Fitting an antibody to the helical face of a HEAT repeat protein

How does an antibody grip a surface that is partly oily and partly polar? The site here, on a HEAT repeat domain-containing protein from Bacillota, is a helical face where leucines and tyrosines lie among charged and hydrogen-bonding side chains. A binder has to cover the nonpolar patches without leaving buried polar groups short of partners. All the structures and binding effects that follow are computed, not measured, and they may be mistaken.

The target sequence is: MEQHDLSKIQKLQEKGKSDKIIKYLSSSDDTVVVAALEALSRIKDEDSVNSIAHMIDNPDPKIRVEAAKALGSIGTEYAKTYLLHRLNAEQDETVKAAIKEALHTLAEHH

The starting antibody Fv is: VH: EVTLKESGPALVKPTQTLTLTCTFSGFSLSTSFIGDGWIRQPPGKALEWLANIFWDDIKYYNPSLKNRLTISKDTSKNQVVLTMTNMDPVDTATYYCARIDFGRLDVWGQGTMVTVSS VL: DIQMTQSPSSLSASVGDRVTITCLASEDILLFLAWYQQKPGKAPKLLIYAASKLQSGVPSRFSGSGSGTDYTLTISSLQPEDFATYYCQQWLLVPYTFGGGTKVEIK

A model of the two together, with the target as the first chain:
Amino acid sequence: MEQHDLSKIQKLQEKGKSDKIIKYLSSSDDTVVVAALEALSRIKDEDSVNSIAHMIDNPDPKIRVEAAKALGSIGTEYAKTYLLHRLNAEQDETVKAAIKEALHTLAEHH
Amino acid sequence: EVTLKESGPALVKPTQTLTLTCTFSGFSLSTSFIGDGWIRQPPGKALEWLANIFWDDIKYYNPSLKNRLTISKDTSKNQVVLTMTNMDPVDTATYYCARIDFGRLDVWGQGTMVTVSS
Amino acid sequence: DIQMTQSPSSLSASVGDRVTITCLASEDILLFLAWYQQKPGKAPKLLIYAASKLQSGVPSRFSGSGSGTDYTLTISSLQPEDFATYYCQQWLLVPYTFGGGTKVEIK
Repeated sequence: MEQHDLSKIQKLQEKGKSDKIIKYLSSSDDTVVVAALEALSRIKDEDSVNSIAHMIDNPDPKIRVEAAKALGSIGTEYAKTYLLHRLNAEQDETVKAAIKEALHTLAEHH
Repeated sequence: EVTLKESGPALVKPTQTLTLTCTFSGFSLSTSFIGDGWIRQPPGKALEWLANIFWDDIKYYNPSLKNRLTISKDTSKNQVVLTMTNMDPVDTATYYCARIDFGRLDVWGQGTMVTVSS
Repeated sequence: DIQMTQSPSSLSASVGDRVTITCLASEDILLFLAWYQQKPGKAPKLLIYAASKLQSGVPSRFSGSGSGTDYTLTISSLQPEDFATYYCQQWLLVPYTFGGGTKVEIK
């Protein structure tokens, strides 16, 4: 079940099927959601980046942390902008720390 | 060549509302990841950040000027508008608009001097 | 709010001198710092962004360094046209505060 979804996400990533991976972001299994975020961060097309960016507003702070990591991995101006905007609105200290770490990674690579 | 130009009144009376317009030339305000910022400088004093607006309509305001500032944009006119209510003589300054490439103000207007006096 | 403290507030130096201006942030700003030059009667001009990256068209005698809370602008050999006031600005958190400025006067 979970292992089936993880294997399917990996195959979809290899084919660049971002539209199908995005559907896994609504899974009730956090491991599946994280795998989808990682896969989308490797595809880096517009739909992938937009879908990860919407997850930074997710009500679960654990998911917001993983979205921040995914945006940091993308490393584009779009990802940096979303991270900075969210940092200014974020109240959870663990999420703030993850956003700052992602931003620090982006700053070092420029 | 990208240029920005501030326009608005040179003289405002206390309590009036100031309206300033920033007009972009040689560049589209709708360009992704770009913004417009407003900065002021009282005579002989330091720069003070006022407000930002970004291509996606996200806005930030200096909290020290609570509820006095409103920023908006009209992409069809390539313009940004700043309003500042309840003007006071301490608000006398040169007002600049500048293009934001996030993390920097890379193009500045020439500035417009606004005097608040009876 | 992040406070930006520039020092010194003013300095005098001779042509050819190495000039150092510092900016201290009240908390870690993660290299999100810009430096501007402003000559009398003119709008500011961007020199450095991301703490150390030189803006296009800026002479190589200007450099930026630092991390965390402590940042420095260096002019390696001061020229007559470098008479100006210099400002830092942080870009991590709203309000995007400027430092108080450093006026550089040429002897």

HC and LC mark the antibody's heavy and light chains, and residues with neither label belong to the target. Numbering runs sequentially along each chain and follows no antibody scheme. Each design is built on the best one so far, the incumbent, and compared with it.

We begin with HC S30→T / HC S32→V / LC F32→N, which ranks higher than the starting antibody. In CDR-H1, HC V32 grazes Y78 where the serine had no lasting contact, while HC T30, like its predecessor, has no steady partner. In CDR-L1, the smaller LC N32 stays against L84 but gives up L103, and LC L31 leaves A107. These contacts do not readily explain the gain. All three edits carry forward in the new incumbent.

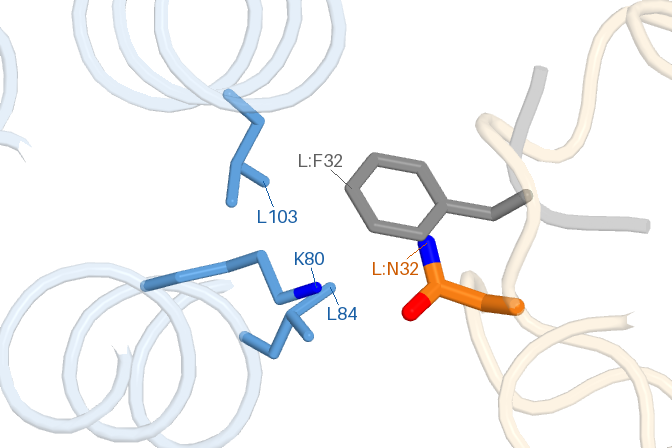
LC F32→N is shown near K80, L84 and L103, with the old side chain gray, the new one orange and target residues blue. Each close-up shows one of several predicted models, with close polar atoms joined by dashes; the description keeps to bonds found in a majority of the models.

With HC F33→V / HC F54→L / HC I58→L, the design ranks far lower. HC F33 spans Y78, T81 and Y82, whereas valine reaches only T81. In CDR-H2, HC L54 merely brushes H85, on which the phenylalanine rested, and HC L58 keeps H85 but loses R86 and A89. Removing two rings with nothing to replace them probably leaves this helix poorly covered.

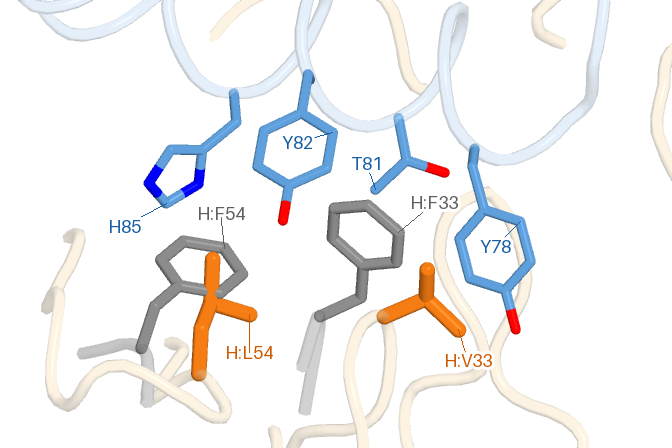
HC F33→V / HC F54→L is shown with Y78, T81, Y82 and H85.

Next comes HC W55→E / HC D56→N / LC L92→Y, and it ranks lower. HC W55 and HC D56 both lie against H85, the aspartate also hydrogen-bonding to it, and neither replacement holds a contact. In CDR-L3, LC Y92 keeps L87 and the backbone bond to N88 while adding L84. That extra reach apparently cannot offset the heavy-chain losses.

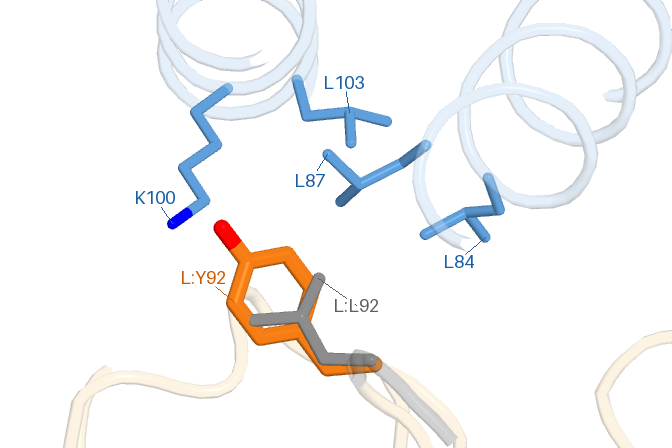
LC L92→Y appears among L84, L87, K100 and L103.

HC I58→F / HC F102→M / LC Y96→H also ranks lower. In CDR-H3, HC F102 covers T81, L84 and H85; the flexible methionine settles on E77 and T81 instead. LC H96, shorter than tyrosine, loses the hydrogen bond to N88, and HC F58 loses R86. Uncovering a leucine and taking a partner from an amide are both plausible costs.

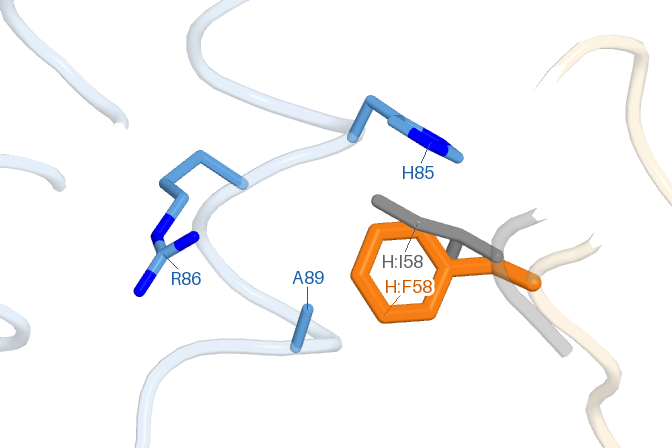
HC I58→F is drawn beside H85, R86 and A89.

The design carrying HC F33→Y / HC Y60→L / LC L93→I ranks much lower. HC Y60, in CDR-H2, hydrogen-bonds to the backbone of H85 and A89. Leucine still touches N88 but has no hydroxyl for those bonds, which may be the main penalty. HC Y33 also loses Y82, while LC I93 preserves the contact with L87.

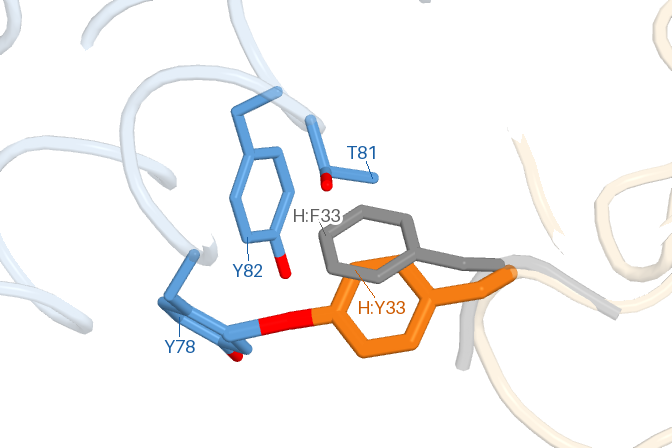
HC F33→Y is shown with Y78, T81 and Y82.

Now take HC V32→K / HC F54→W / HC D56→T, which ranks lower. The lysine reaches out to hydrogen-bond with N50, and the tryptophan remains on H85. However, HC T56 and the unedited HC I58 both come away from that histidine. The larger ring may be disturbing its neighbours in the loop.

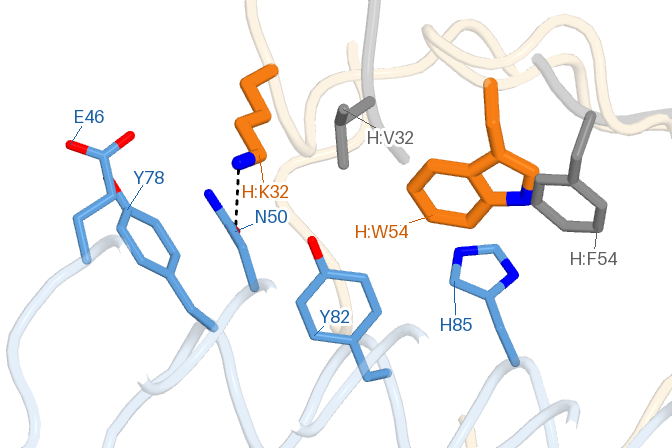
HC V32→K / HC F54→W appears with E46, N50, Y78, Y82 and H85.

HC D56→N / HC F102→L / LC W91→Y ranks far lower than the incumbent. HC L102 retains T81 but lets go of L84 and H85, and HC N56 and HC I58 lose H85 too. LC Y91 only skims K80 and L84, much as the tryptophan skimmed L84. A new bond from LC N32 to K80 seems too little to repay the thinner cover around H85.

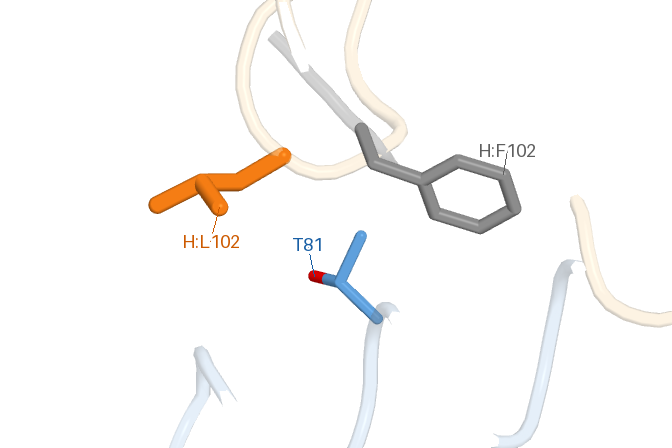
HC F102→L is shown near T81, with the old binder superimposed on the new pose.

For HC D56→Y / HC F102→Y / LC V94→I, the ranking is again far lower. The original residues engage T81, L84, H85 and, through LC V94, N88. Every replacement is bulkier, so crowding is conceivable, but the complex cannot be placed reliably and there are no new contacts to explain the result.

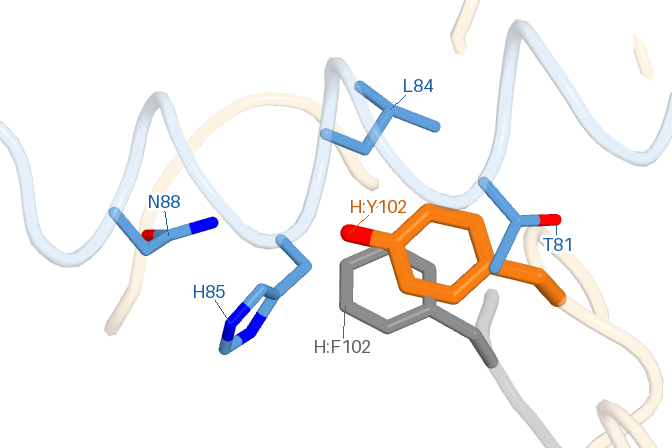
HC F102→Y is drawn with T81, L84, H85 and N88.

The combination HC I58→V / LC N32→S / LC L92→D ranks much lower. Here too the modelled arrangement is too uncertain to read. In the incumbent, HC I58 lies on H85, R86 and A89, LC N32 on L84, and LC L92 on L87. Shortening two side chains and putting a charge beside a leucine could be costly, though that is only a chemical guess.

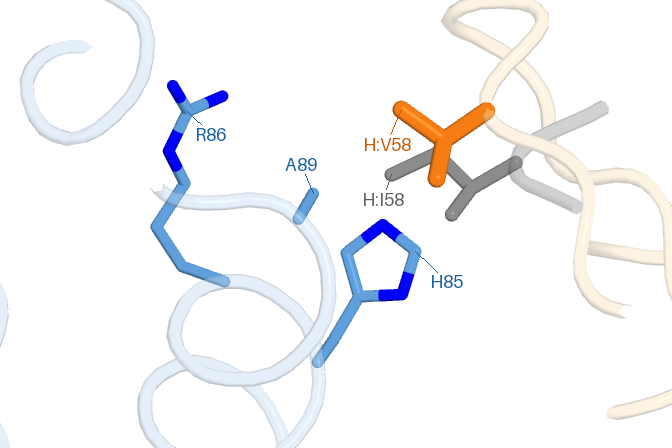
HC I58→V is shown beside H85, R86 and A89.

Turning to LC L30→I / LC N32→S / LC Y96→K, we find that it ranks far lower. LC I30 keeps the leucine's partners, L103 and H104, but LC S32 hardly reaches L84. LC K96 drops the hydrogen bond to N88 and may bring a poorly compensated charge into the interface. Several CDR-H2 contacts slip as well.

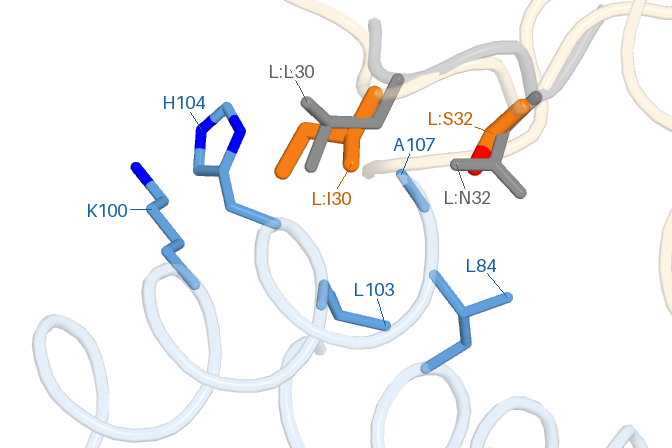
LC L30→I / LC N32→S appears with L84, K100, L103, H104 and A107.

With HC F33→A / HC D56→N / HC G103→F, the design ranks higher. The alanine keeps only a faint touch on T81, and the asparagine gives up H85. But where glycine had no stable contact, HC F103 now lays a ring across T81, L84 and H85. HC F102, which covered that patch, moves to E77 and Y78, and HC W55 spreads onto T81 and Y82.

Other rings thus take over the surface that HC F33 leaves. The small alanine may make room for this rearrangement, although the edits arrive together and none can claim the credit alone. We also learn that the HC D56 bond to H85 is dispensable in this setting. This design becomes the incumbent, with all three edits retained.

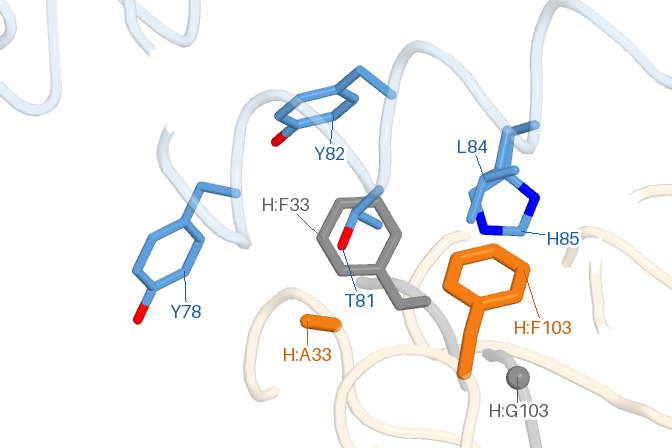
HC F33→A / HC G103→F is shown with Y78, T81, Y82, L84 and H85.

From there, HC A33→S / HC F54→S / HC I58→L ranks far lower. HC S33 grazes T81 just as alanine did, and HC L58 stays on H85. The clearest change is at HC S54, which scarcely meets the histidine that the phenylalanine covered, so the missing ring is the likeliest cause. HC Y60 also loses its contact with N88.

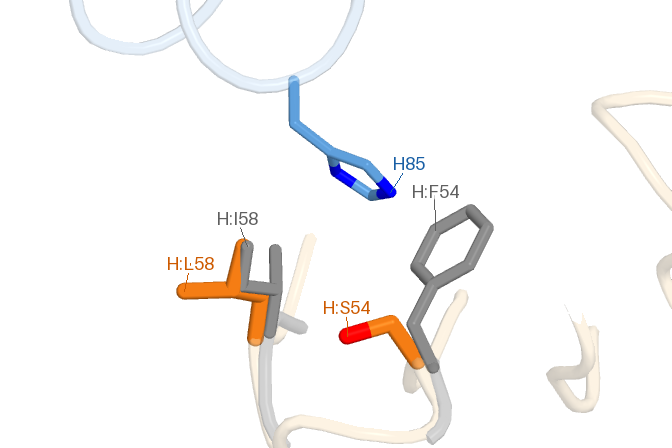
HC I58→L / HC F54→S is drawn around H85.

HC F102→I / LC L31→H / LC Y49→R gives a design that ranks lower. HC I102 still meets E77 and Y78, and LC H31 still meets A107. LC R49, at a previously unengaged framework position, forms a salt bridge with E77, while LC N32 loses its bond to K80. The contacts do not settle the cause, but adding a charge pair is no guarantee of better predicted binding.

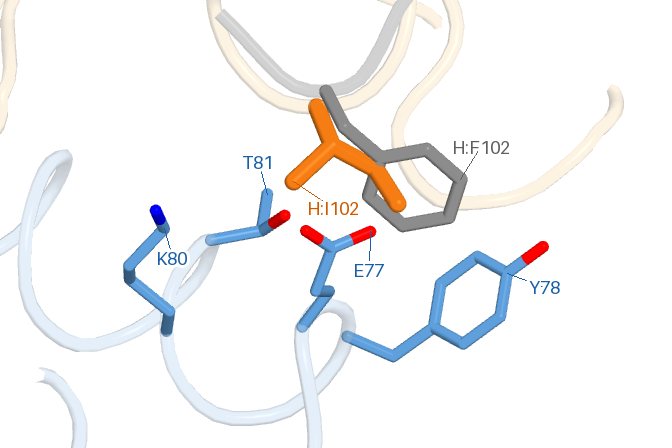
HC F102→I appears with E77, Y78, K80 and T81.

After the edits HC F102→H / LC L93→D / LC V94→T, the design ranks much lower. The histidine keeps E77 and Y78, and the threonine adds a side-chain hydrogen bond to N88. Yet LC D93 abandons L87 and only brushes N88, and LC L92 loses its backbone bond to N88. Trading a leucine for a carboxylate probably unsettles this stretch of CDR-L3.

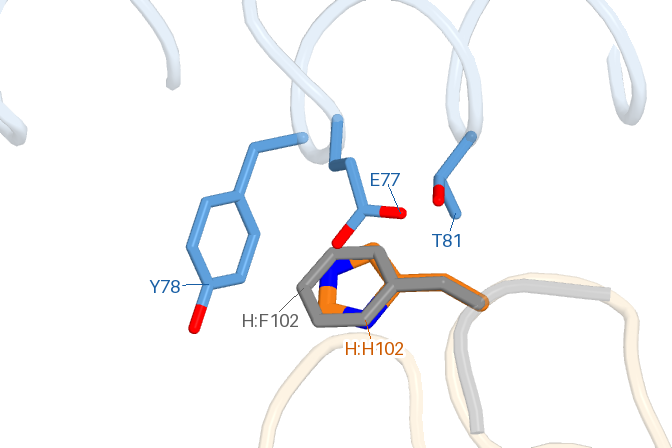
HC F102→H is shown near E77, Y78 and T81.

HC F54→Y / HC W55→V / HC F102→S ranks lower. The tyrosine stays on H85, but the valine loses the tryptophan's hold on T81, Y82 and H85, and the serine leaves Y78, only skimming E77 and T81. HC V32 picks up the tryptophan's former partners, which may partly cushion the loss of two rings.

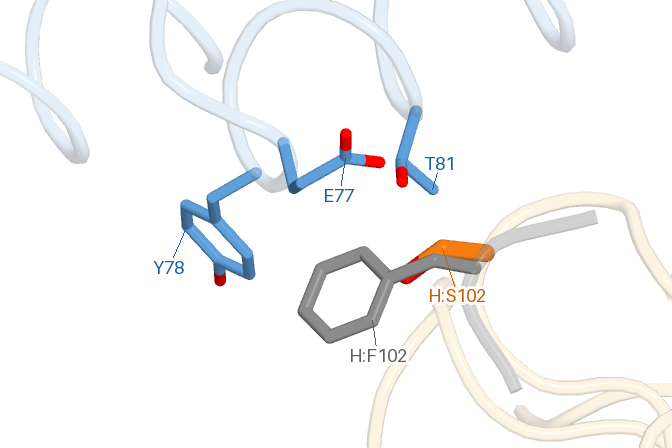
HC F102→S is drawn with E77, Y78 and T81.

The best design overall is therefore the standing incumbent, HC S30→T / HC S32→V / HC F33→A / HC D56→N / HC G103→F / LC F32→N. It ranks far higher than the starting antibody, and its interface is predicted with confidence.

Its sequence is: VH: EVTLKESGPALVKPTQTLTLTCTFSGFSLTTVAIGDGWIRQPPGKALEWLANIFWNDIKYYNPSLKNRLTISKDTSKNQVVLTMTNMDPVDTATYYCARIDFFRLDVWGQGTMVTVSS VL: DIQMTQSPSSLSASVGDRVTITCLASEDILLNLAWYQQKPGKAPKLLIYAASKLQSGVPSRFSGSGSGTDYTLTISSLQPEDFATYYCQQWLLVPYTFGGGTKVEIK

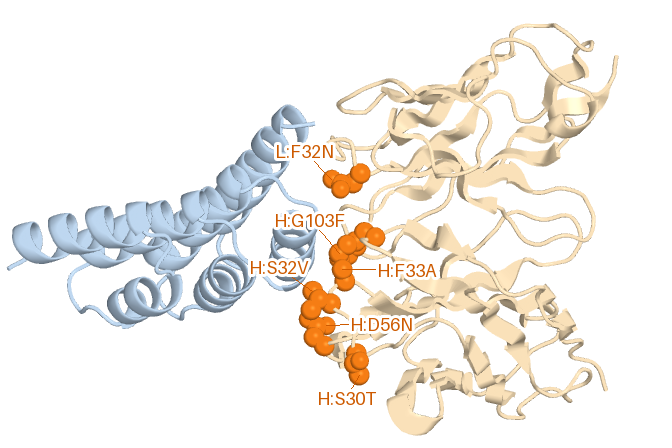
The whole final complex is shown with the target pale blue, the binder pale orange and the side chains that differ from the start as orange spheres.

So what does this target want? The predictions favor broad aromatic cover from Y78 to H85: HC F103 over T81, L84 and H85, HC W55 over T81, Y82 and H85, and HC F102 against E77 and Y78. HC F54 and HC I58 complete the enclosure of H85. A small residue such as HC A33 is acceptable when other rings cover the surface it leaves.

On the light chain, they favor nonpolar side chains, with LC L92 and LC L93 on L87, LC L30 on K100 and L103, and LC L31 on A107. Polar groups belong where they have partners. N88 bonds to LC Y96 and the backbones of LC L92 and LC V94, H85 to HC Y60, and K80 to LC N32, while E77 pairs with HC R104.

Because every edit is tested in company, the cautions are inferences too. The predictions argue against removing rings without replacing their cover, putting carboxylates beside L87, and giving up the hydrogen-bonding tyrosines HC Y60 and LC Y96.